# Nanobody substitutions at the surface of PAE1632

The target is the UPF0201 protein PAE1632 from Thermoprotei. The binding site spans a set of β-strands and their adjoining loops, and the binder is a 113-residue nanobody. Structures and binding outcomes alike come from computation, not measurement.

Target sequence: MRVEAIVEVRMTEDRGKVLKALENVFTPMRIEERQSDMGTILVATCEGHKCLEKLRSAIWRQGIQDAARSVISRGIVGEDTVVFSVNKQAAYVGVVSFVTEAGESPLGPITFTVKTNDVRQFIDWLAPRTYRGRVYYEAPPPD

Starting nanobody: EVQLVESGGGVVQPGGSLRLSCVASRIDFNIILLAWYRQTPGNQRDWLATITVTGDTYYADSVKGRFTVSRDNAKNTVYLQMNSLRPEDTALYYCRDLHYKYWGQGTLVTVSS

Here is the predicted structure of the unmutated complex.
């Protein structure tokens, strides 16, 4: 499993706060910076399911597994790849809020590209279905 | 503020080819994570192909081997080369930026005899 997270640091933003937002929902192994007309772009990469344990923990703590499952399932772009985004400001305070439409995150979201052997197992692990607010099946960690 | 403009649609006979273009403006092309979709009336938009910032490509099974996505960073453009077109490929074709979630306006492809 390989994860790439992309987030901007706009000229009006504090780099340390954007990095904190990223690290609240992701565990980067490497961060590359690219320059842009609007500031800098952080391209963070990591391998293995542990990259997203913070994201998973936040989803479960908030009780939003069913909503997350719905959004992330719509982000499937192949048998082995899924793309989804979260609000950068919410991530700074440790809250997961999915971004699905243009204009929802004017300073840019955090966008995850997940490449995994089984996207369905990844989704089941990250955001299992609930029944009456309970998780009844915990999928094994994806590869 | 981000703008995506598709072009290259038209009418073609079965077995023909078309090349669609998606020109991006008001965005740093280094962050472009772009996908092609198509839509028939009354249906949801179907994902076809994605190209990443590093140039990796992914395809839906329905178009694999017939369609090729590529990018030209100097022109801020992503292409969809469509070969061996079938009547079932008749649709409105959209490009979408998967980071900011902006859609283009679409370009119509009609495959008919």
């Amino acid at each position: 499993m390989r994860v790439e997270a992309i987030v901007e640091v706009r000229m009006t933003e504090d780099r340390g706060k954007v990095l904190k937002a990223l690290e609240n929902v992701f565990t980067p192994m490497r961060i590359e910076e690219r320059q842009s007309d609007m500031g800098t772009i952080l391209v963070a990469t990591c391998e293995g399911h542990k990259c997203l344990e913070k994201l998973r923990s936040a989803i479960w703590r908030q009780g939003i597994q069913d909503a997350a499952r719905s959004v992330i399932s719509r982000g499937i772009v192949g048998e082995d790849t899924v793309v989804f985004s979260v609000n950068k400001q919410a991530a700074y305070v440790g809250v997961v809020s999915f971004v699905t439409e243009a204009g929802e995150s004017p300073l840019g979201p955090i966008t995850f590209t997940v490449k995994t052997n089984d996207v369905r197992q990844f989704i089941d692990w990250l955001a299992p279905r609930t029944y009456r607010g309970r998780v009844y099946y915990e999928a094994p960690p994806p590869d | 503020e981000v703008q995506l403009v598709e072009s290259g649609g038209g009418v073609v006979q079965p077995g023909g080819s078309l090349r669609l273009s998606c020109v991006a403006s008001r965005i740093d092309f280094n962050i472009i994570l772009l996908a092609w979709y198509r839509q028939t009336p009354g249906n949801q938009r179907d994902w076809l192909a994605t190209i990443t910032v590093t140039g990796d490509t992914y395809y839906a099974d329905s178009v694999k081997g017939r369609f090729t996505v590529s990018r030209d960073n100097a022109k801020n453009t992503v292409y969809l080369q469509m070969n061996s077109l079938r009547p079932e490929d008749t649709a409105l074709y959209y490009c979408r930026d998967l980071h900011y979630k902006y859609w283009g306006q679409g370009t119509l492809v009609t495959v008919s005899s």

Residues are numbered sequentially along each chain, not by an antibody scheme. All substitutions are in the binder, and each mutant is made from and compared with the parent, the best design so far.

## V53I, H99Q and Y100F

This combination is predicted to yield a much looser binder. In CDR3, F100 lacks the hydroxyl for tyrosine's hydrogen bond to target E8, and Q99 also loses a bond to E8 while staying near target I6 and T111. In CDR2, I53 gives up valine's contact with target I6. The pose shifts, and no single loss can be blamed.

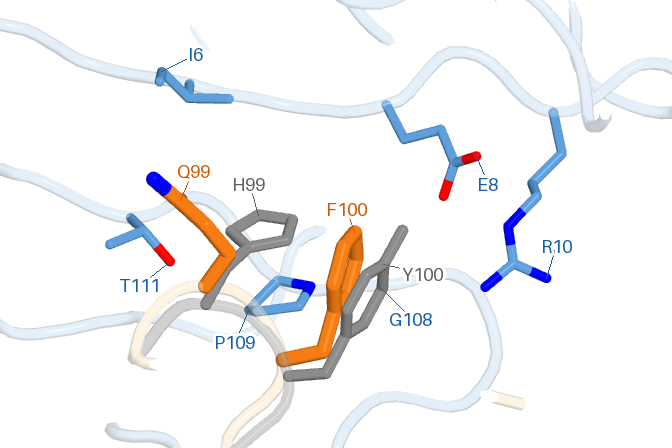
H99Q and Y100F near target E8, P109 and T111, with old side chains gray, new ones orange and target residues blue. Dashes in these pictures mark polar contacts in a single prediction; the description keeps to bonds found in a majority of the models.

## L33F, Y58D and Y100A

Much weaker binding is computed for these substitutions. F33 in CDR1 reaches target V77 as well as V83, but A100 makes no lasting contact in the altered pose. D58 in CDR2 forms a salt bridge with target K115 while sitting near target D80, where repulsion may offset the gain.

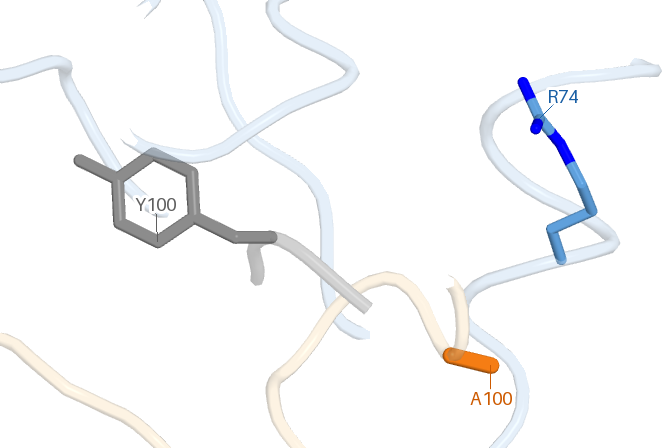
Y100A with target R74, the old binder superimposed on the new pose.

## L98P

The L98P mutant is predicted to be a far weaker binder than the parent. Leucine rests against target V83, whereas proline gives no reliable pose. Its ring restricts the backbone and removes an amide hydrogen, which may distort CDR3.

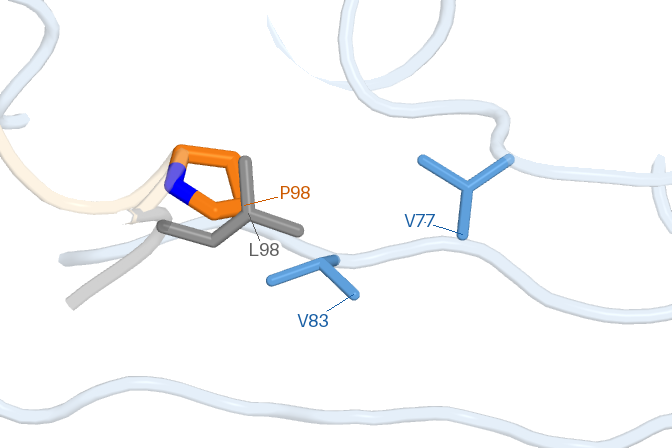
L98P near target V77 and V83, the mutant superimposed on the parent's pose.

## Y58H, L98A and H99G

Together these yield a much looser binder in the model. Y58 only grazes the target, but truncating L98 and H99 removes side chains that meet target V83, I6, E8 and T111. That loss is a plausible cause, though there is no dependable pose to inspect.

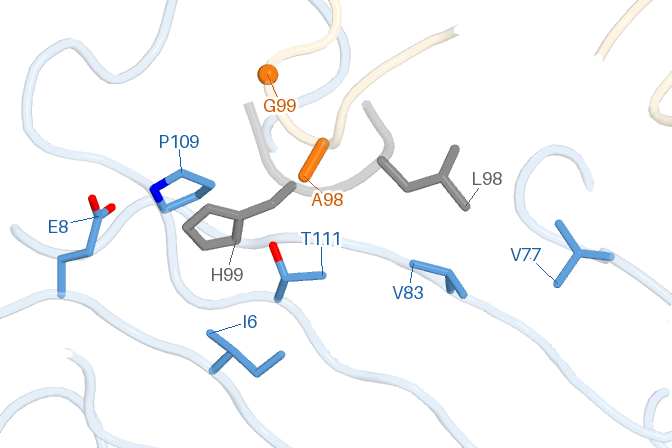
L98A and H99G near target I6, E8, V83 and T111, the mutant superimposed on the parent's pose.

## Y58S, L98F and Y100N

Tighter binding is computed for this mutant, which becomes the parent. The small hydroxyl of S58 hydrogen-bonds to target D80 and K115, which tyrosine only brushed, and F98 keeps the contact with target V83 as the pose shifts. N100 has no stable contact, so the Y100 bond to target E8 appears dispensable. The serine bonds are an attractive explanation, but are not tested alone.

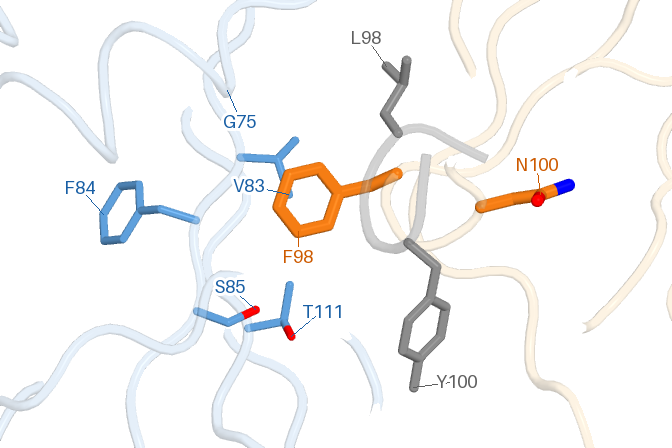
L98F and Y100N with target V83, S85 and T111, the old binder superimposed on the new pose.

## D28E, N30D and V53G

This mutant is predicted to bind far more weakly than the parent. G53 loses valine's packing against target I6 and its backbone hydrogen bond to target R34. In CDR1, D30 leaves target I41, and E28 lacks even aspartate's glancing contacts. Reduced nonpolar packing may underlie the decline and the changed pose.

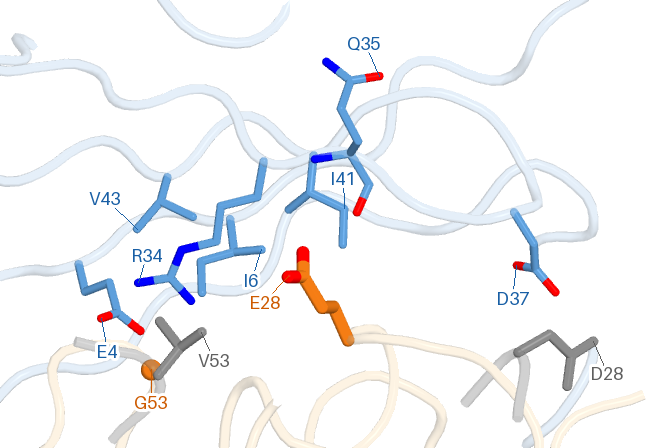
D28E and V53G near target I6, R34, D37 and I41.

## T52I and K101F

This pair yields a binder predicted to be equivalent to the parent, which is retained. I52 cannot make threonine's hydrogen bond to target E4. F101, replacing a scarcely engaged lysine, lies across target S85 and V99 to A102 in a shifted pose. The gain and loss may cancel.

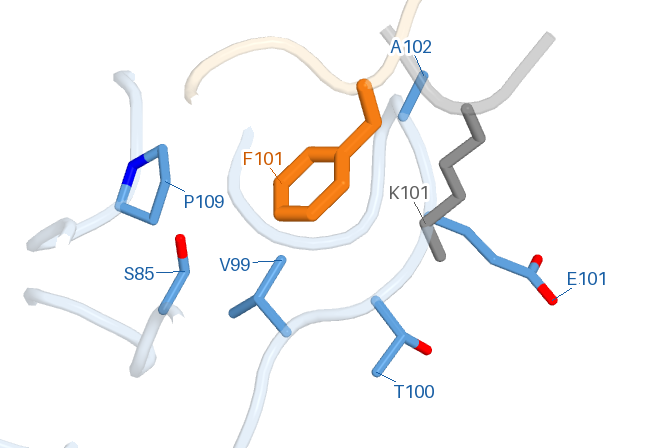
K101F near target S85 and V99 to A102, the old binder superimposed on the new pose.

## V53T

Essentially unaltered binding is computed for V53T, and the parent stays. Threonine keeps the contacts with target I6 and R34 and adds one with target V43. Its branched shape resembles valine's, which probably explains the tolerance.

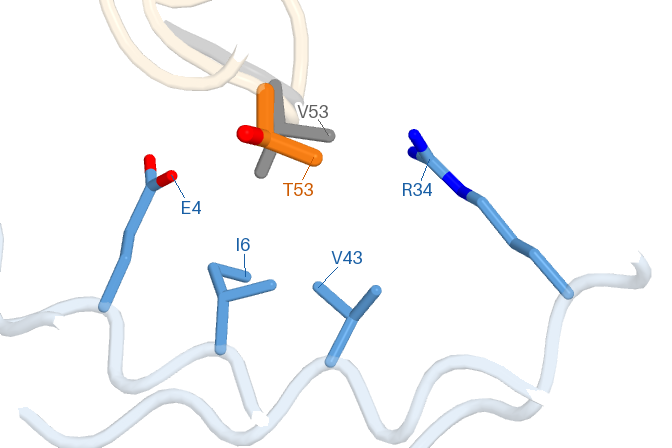
V53T among target E4, I6, R34 and V43.

## F98V and K101H

In predicted binding this mutant is about the same as the parent, and it is set aside. V98 touches target V77 as well as the V83 that phenylalanine meets, suggesting that this hydrophobic patch needs no aromatic ring. H101, like lysine, hardly reaches the target.

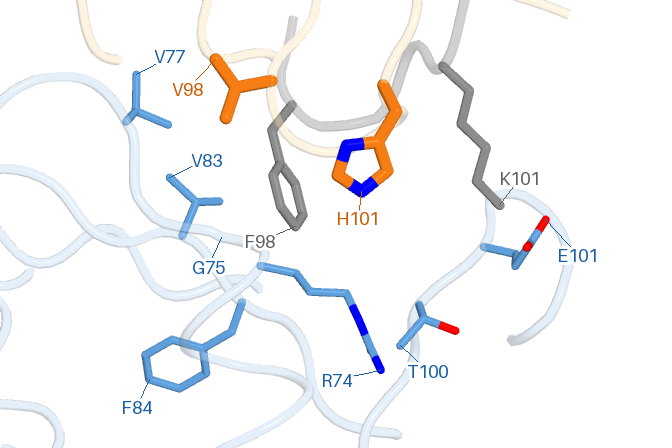
F98V and K101H near target V77, V83, T100 and E101.

## I31L

I31L is predicted to yield a tighter binder and is carried forward. The parent's isoleucine has no consistent contact, whereas leucine lies against target E8 and I41. Branching farther from the backbone may let it reach this surface more easily. Binder N30 also gains a hydrogen bond to target R34, and binder V53 meets target V43.

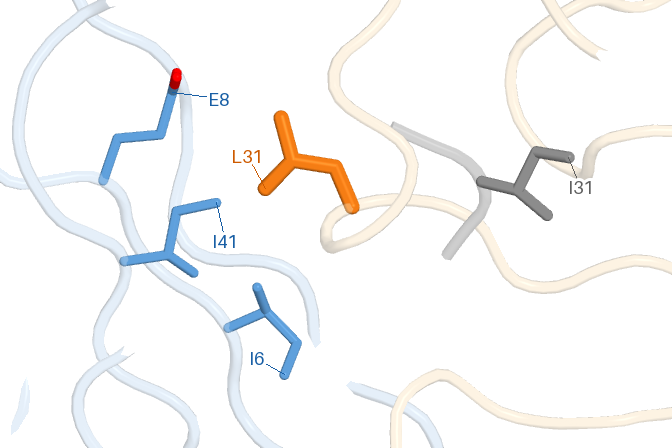
I31L near target I6, E8 and I41, the old binder superimposed on the new pose.

## N30L, L33K and T54E

Computed binding is much weaker with these substitutions. T54 hydrogen-bonds to target R2 and E4; E54 instead brings negative charge near E4, though it pairs with target R34. K33, still beside target T113, forms a salt bridge with E4, while L30 and binder T52 lose their bonds to target R34 and E4, respectively. The new ion pairs apparently cannot replace the original network in the shifted pose.

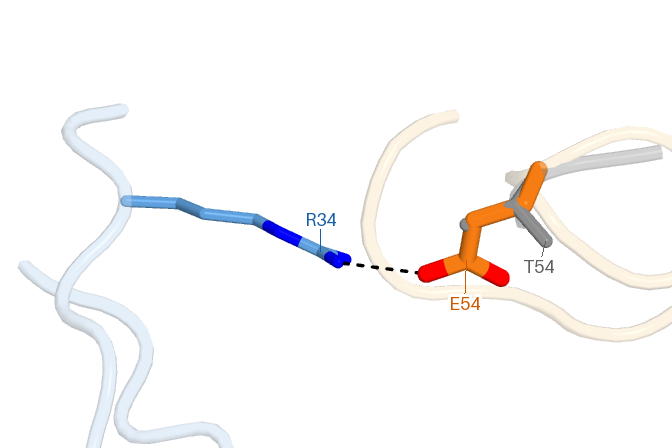
T54E with target R34, the old binder superimposed on the new pose.

## N30L, T54A and T57A

This mutant is a weaker binder than the parent by prediction. A54 holds target E4 only through its backbone and loses target R2. A57 loses a backbone hydrogen bond to target K115, and L30 keeps target I41 but not R34. The thinning of polar contacts is a likely cause.

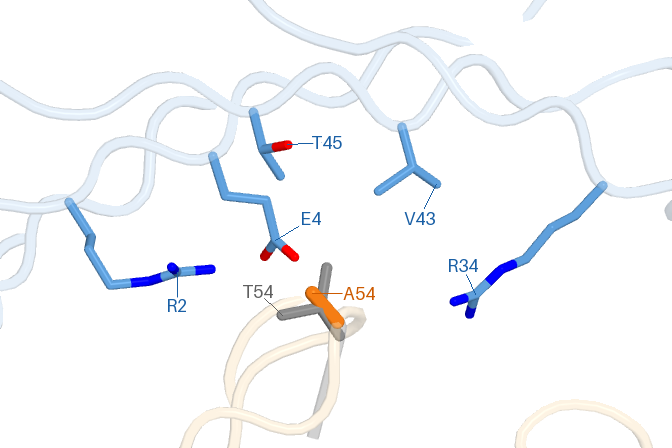
T54A near target R2, E4 and R34.

## D28V and F98L

These substitutions yield a binder modelled as equivalent to the parent and are not adopted. V28 loses aspartate's contact with target I41, and L98 keeps target V83 but not G75 or V77 as the pose moves. Neither lost contact seems critical.

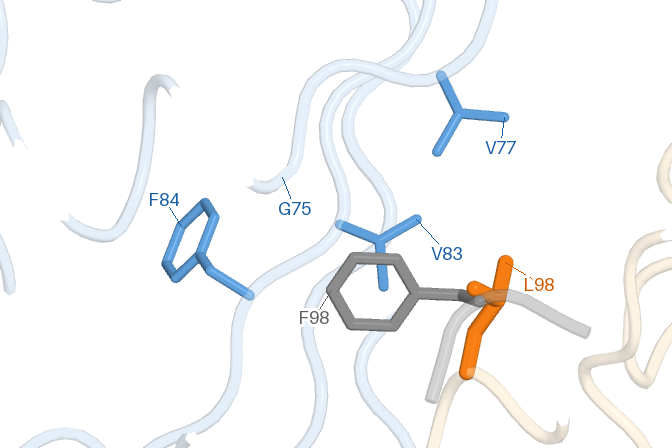
F98L near target G75, V77 and V83.

## T52I, T57I and S58G

Far weaker binding is computed for this CDR2 mutant. I52 lies against target E4, T113 and K115 but loses the hydrogen bond to E4. I57 loses the backbone bond to target K115, and G58 loses the bonds to target D80 and K115. Because T52I is tolerated alongside K101F, the loss of anchoring around K115 may matter more.

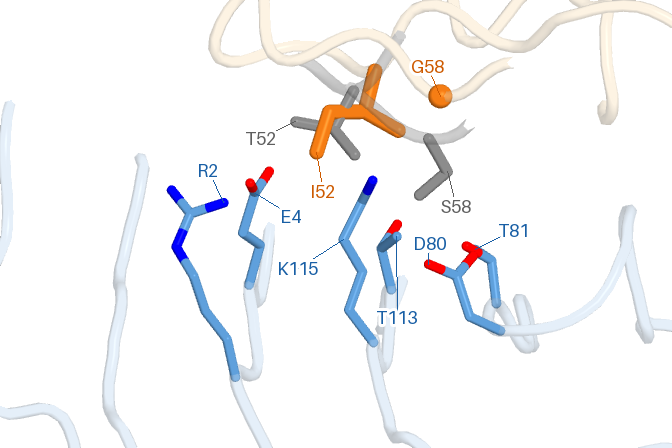
T52I and S58G near target E4, D80, T113 and K115.

## T54Y and S58Q

This mutant is expected to bind much more weakly than the parent. Y54 bonds to target R34 in place of R2 and E4. Q58 keeps target D80 and adds T81 and the E79 backbone, but releases K115. The pose shifts and binder L31 leaves target E8, suggesting that the longer side chains fit poorly despite their new bonds.

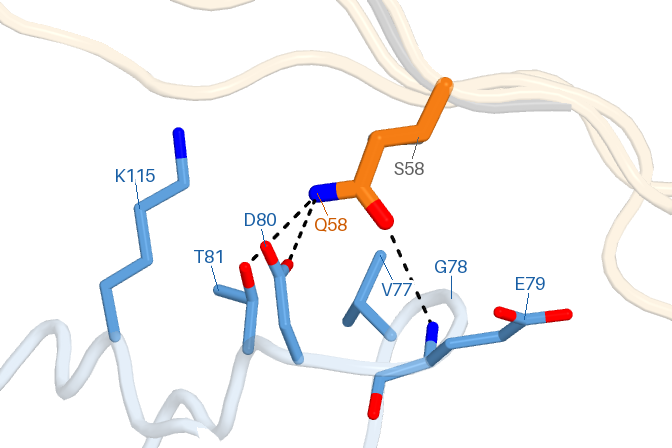
S58Q near target E79, D80, T81 and K115, the old binder superimposed on the new pose.

## T50M, T54I and K101N

Applied together, these yield a much looser predicted binder. M50 extends a marginal CDR2 contact onto target V77 and T81, and N101 replaces a barely involved lysine without engaging the target. I54 touches target E4 and T45 and keeps a backbone bond to E4, but loses target R2. The missing hydroxyl is again a plausible cause.

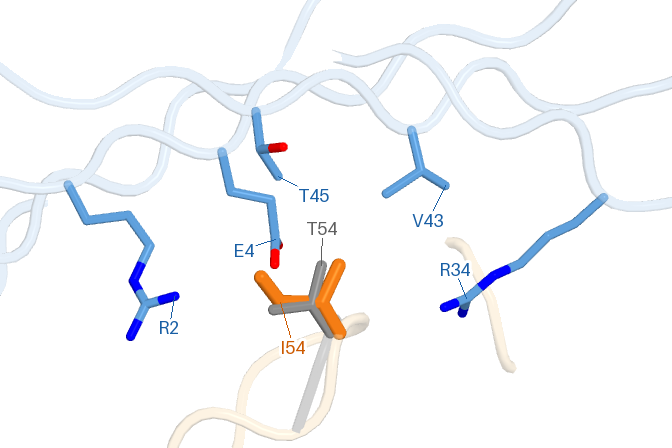
T54I near target R2, E4 and T45.

## F98L and H99K

Tighter binding is computed for this pair, giving a new parent. L98 rests on target V77 and gives up G75 and V83. K99 lies along target P109 and T111, where histidine only skimmed S85 and T111, and no salt bridge is evident. F98L makes little difference alongside D28V, so the long lysine chain may be responsible, although it is not tested alone.

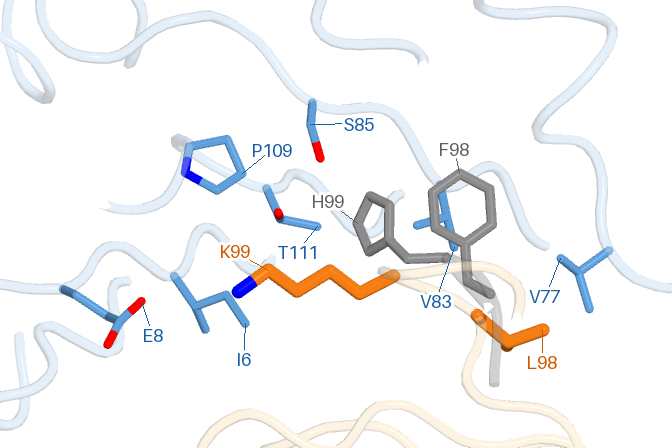
F98L and H99K near target V77, V83, P109 and T111.

## N30L and T54A

This mutant is predicted to be a weaker binder than the parent. L30 trades contact with target R34 and a hydrogen bond to the Q35 backbone for packing against target S36 and I41. A54 again loses target R2 while keeping a backbone bond to E4. The pair is thus unfavorable even with binder T57 intact.

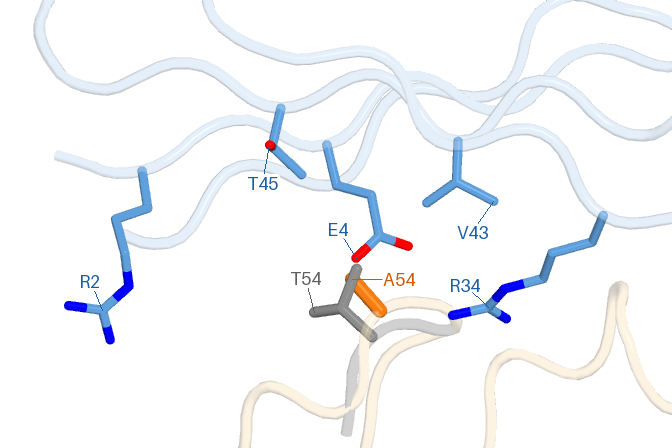
T54A beside target R2, E4 and R34.

## What the target asks of a binder

The best design is the F98L and H99K mutant, which has a confidently modelled interface and is predicted to bind far more tightly than the start. It carries I31L, Y58S, H99K and Y100N, with position 98 restored to leucine.

Final nanobody: EVQLVESGGGVVQPGGSLRLSCVASRIDFNLILLAWYRQTPGNQRDWLATITVTGDTSYADSVKGRFTVSRDNAKNTVYLQMNSLRPEDTALYYCRDLKNKYWGQGTLVTVSS

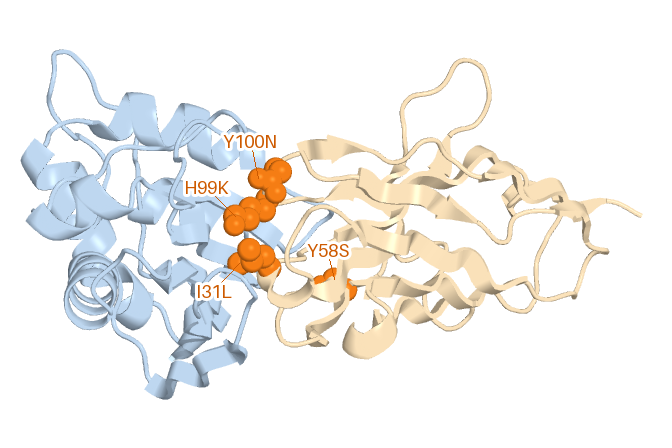
The final complex, with the target pale blue, the binder pale orange and side chains that differ from the start as orange spheres.

The predictions favor small hydroxyl side chains in CDR2: T52 and T54 facing target E4, with T54 also reaching R2, and S58 bridging target D80 and K115. The backbone of binder T57 also holds K115. Every mutant that replaces T54 or S58 is predicted to bind more weakly, although each carries other substitutions too.

Around this polar network, the predictions favor leucine at binder position 31 against target E8 and I41, valine or threonine at 53 over target I6 and V43, and asparagine at 30 near target R34. In CDR3, they favor leucine, valine or phenylalanine at 98 by target V77 and V83, and lysine at 99 along target P109 and T111. Binder positions 28 and 101 appear more permissive, and 100 needs no steady contact.

The predictions argue against proline at 98, truncating 98 and 99 together, and, less directly, glycine at 53 or acidic side chains beside target E4 and D80 at binder positions 54 and 58.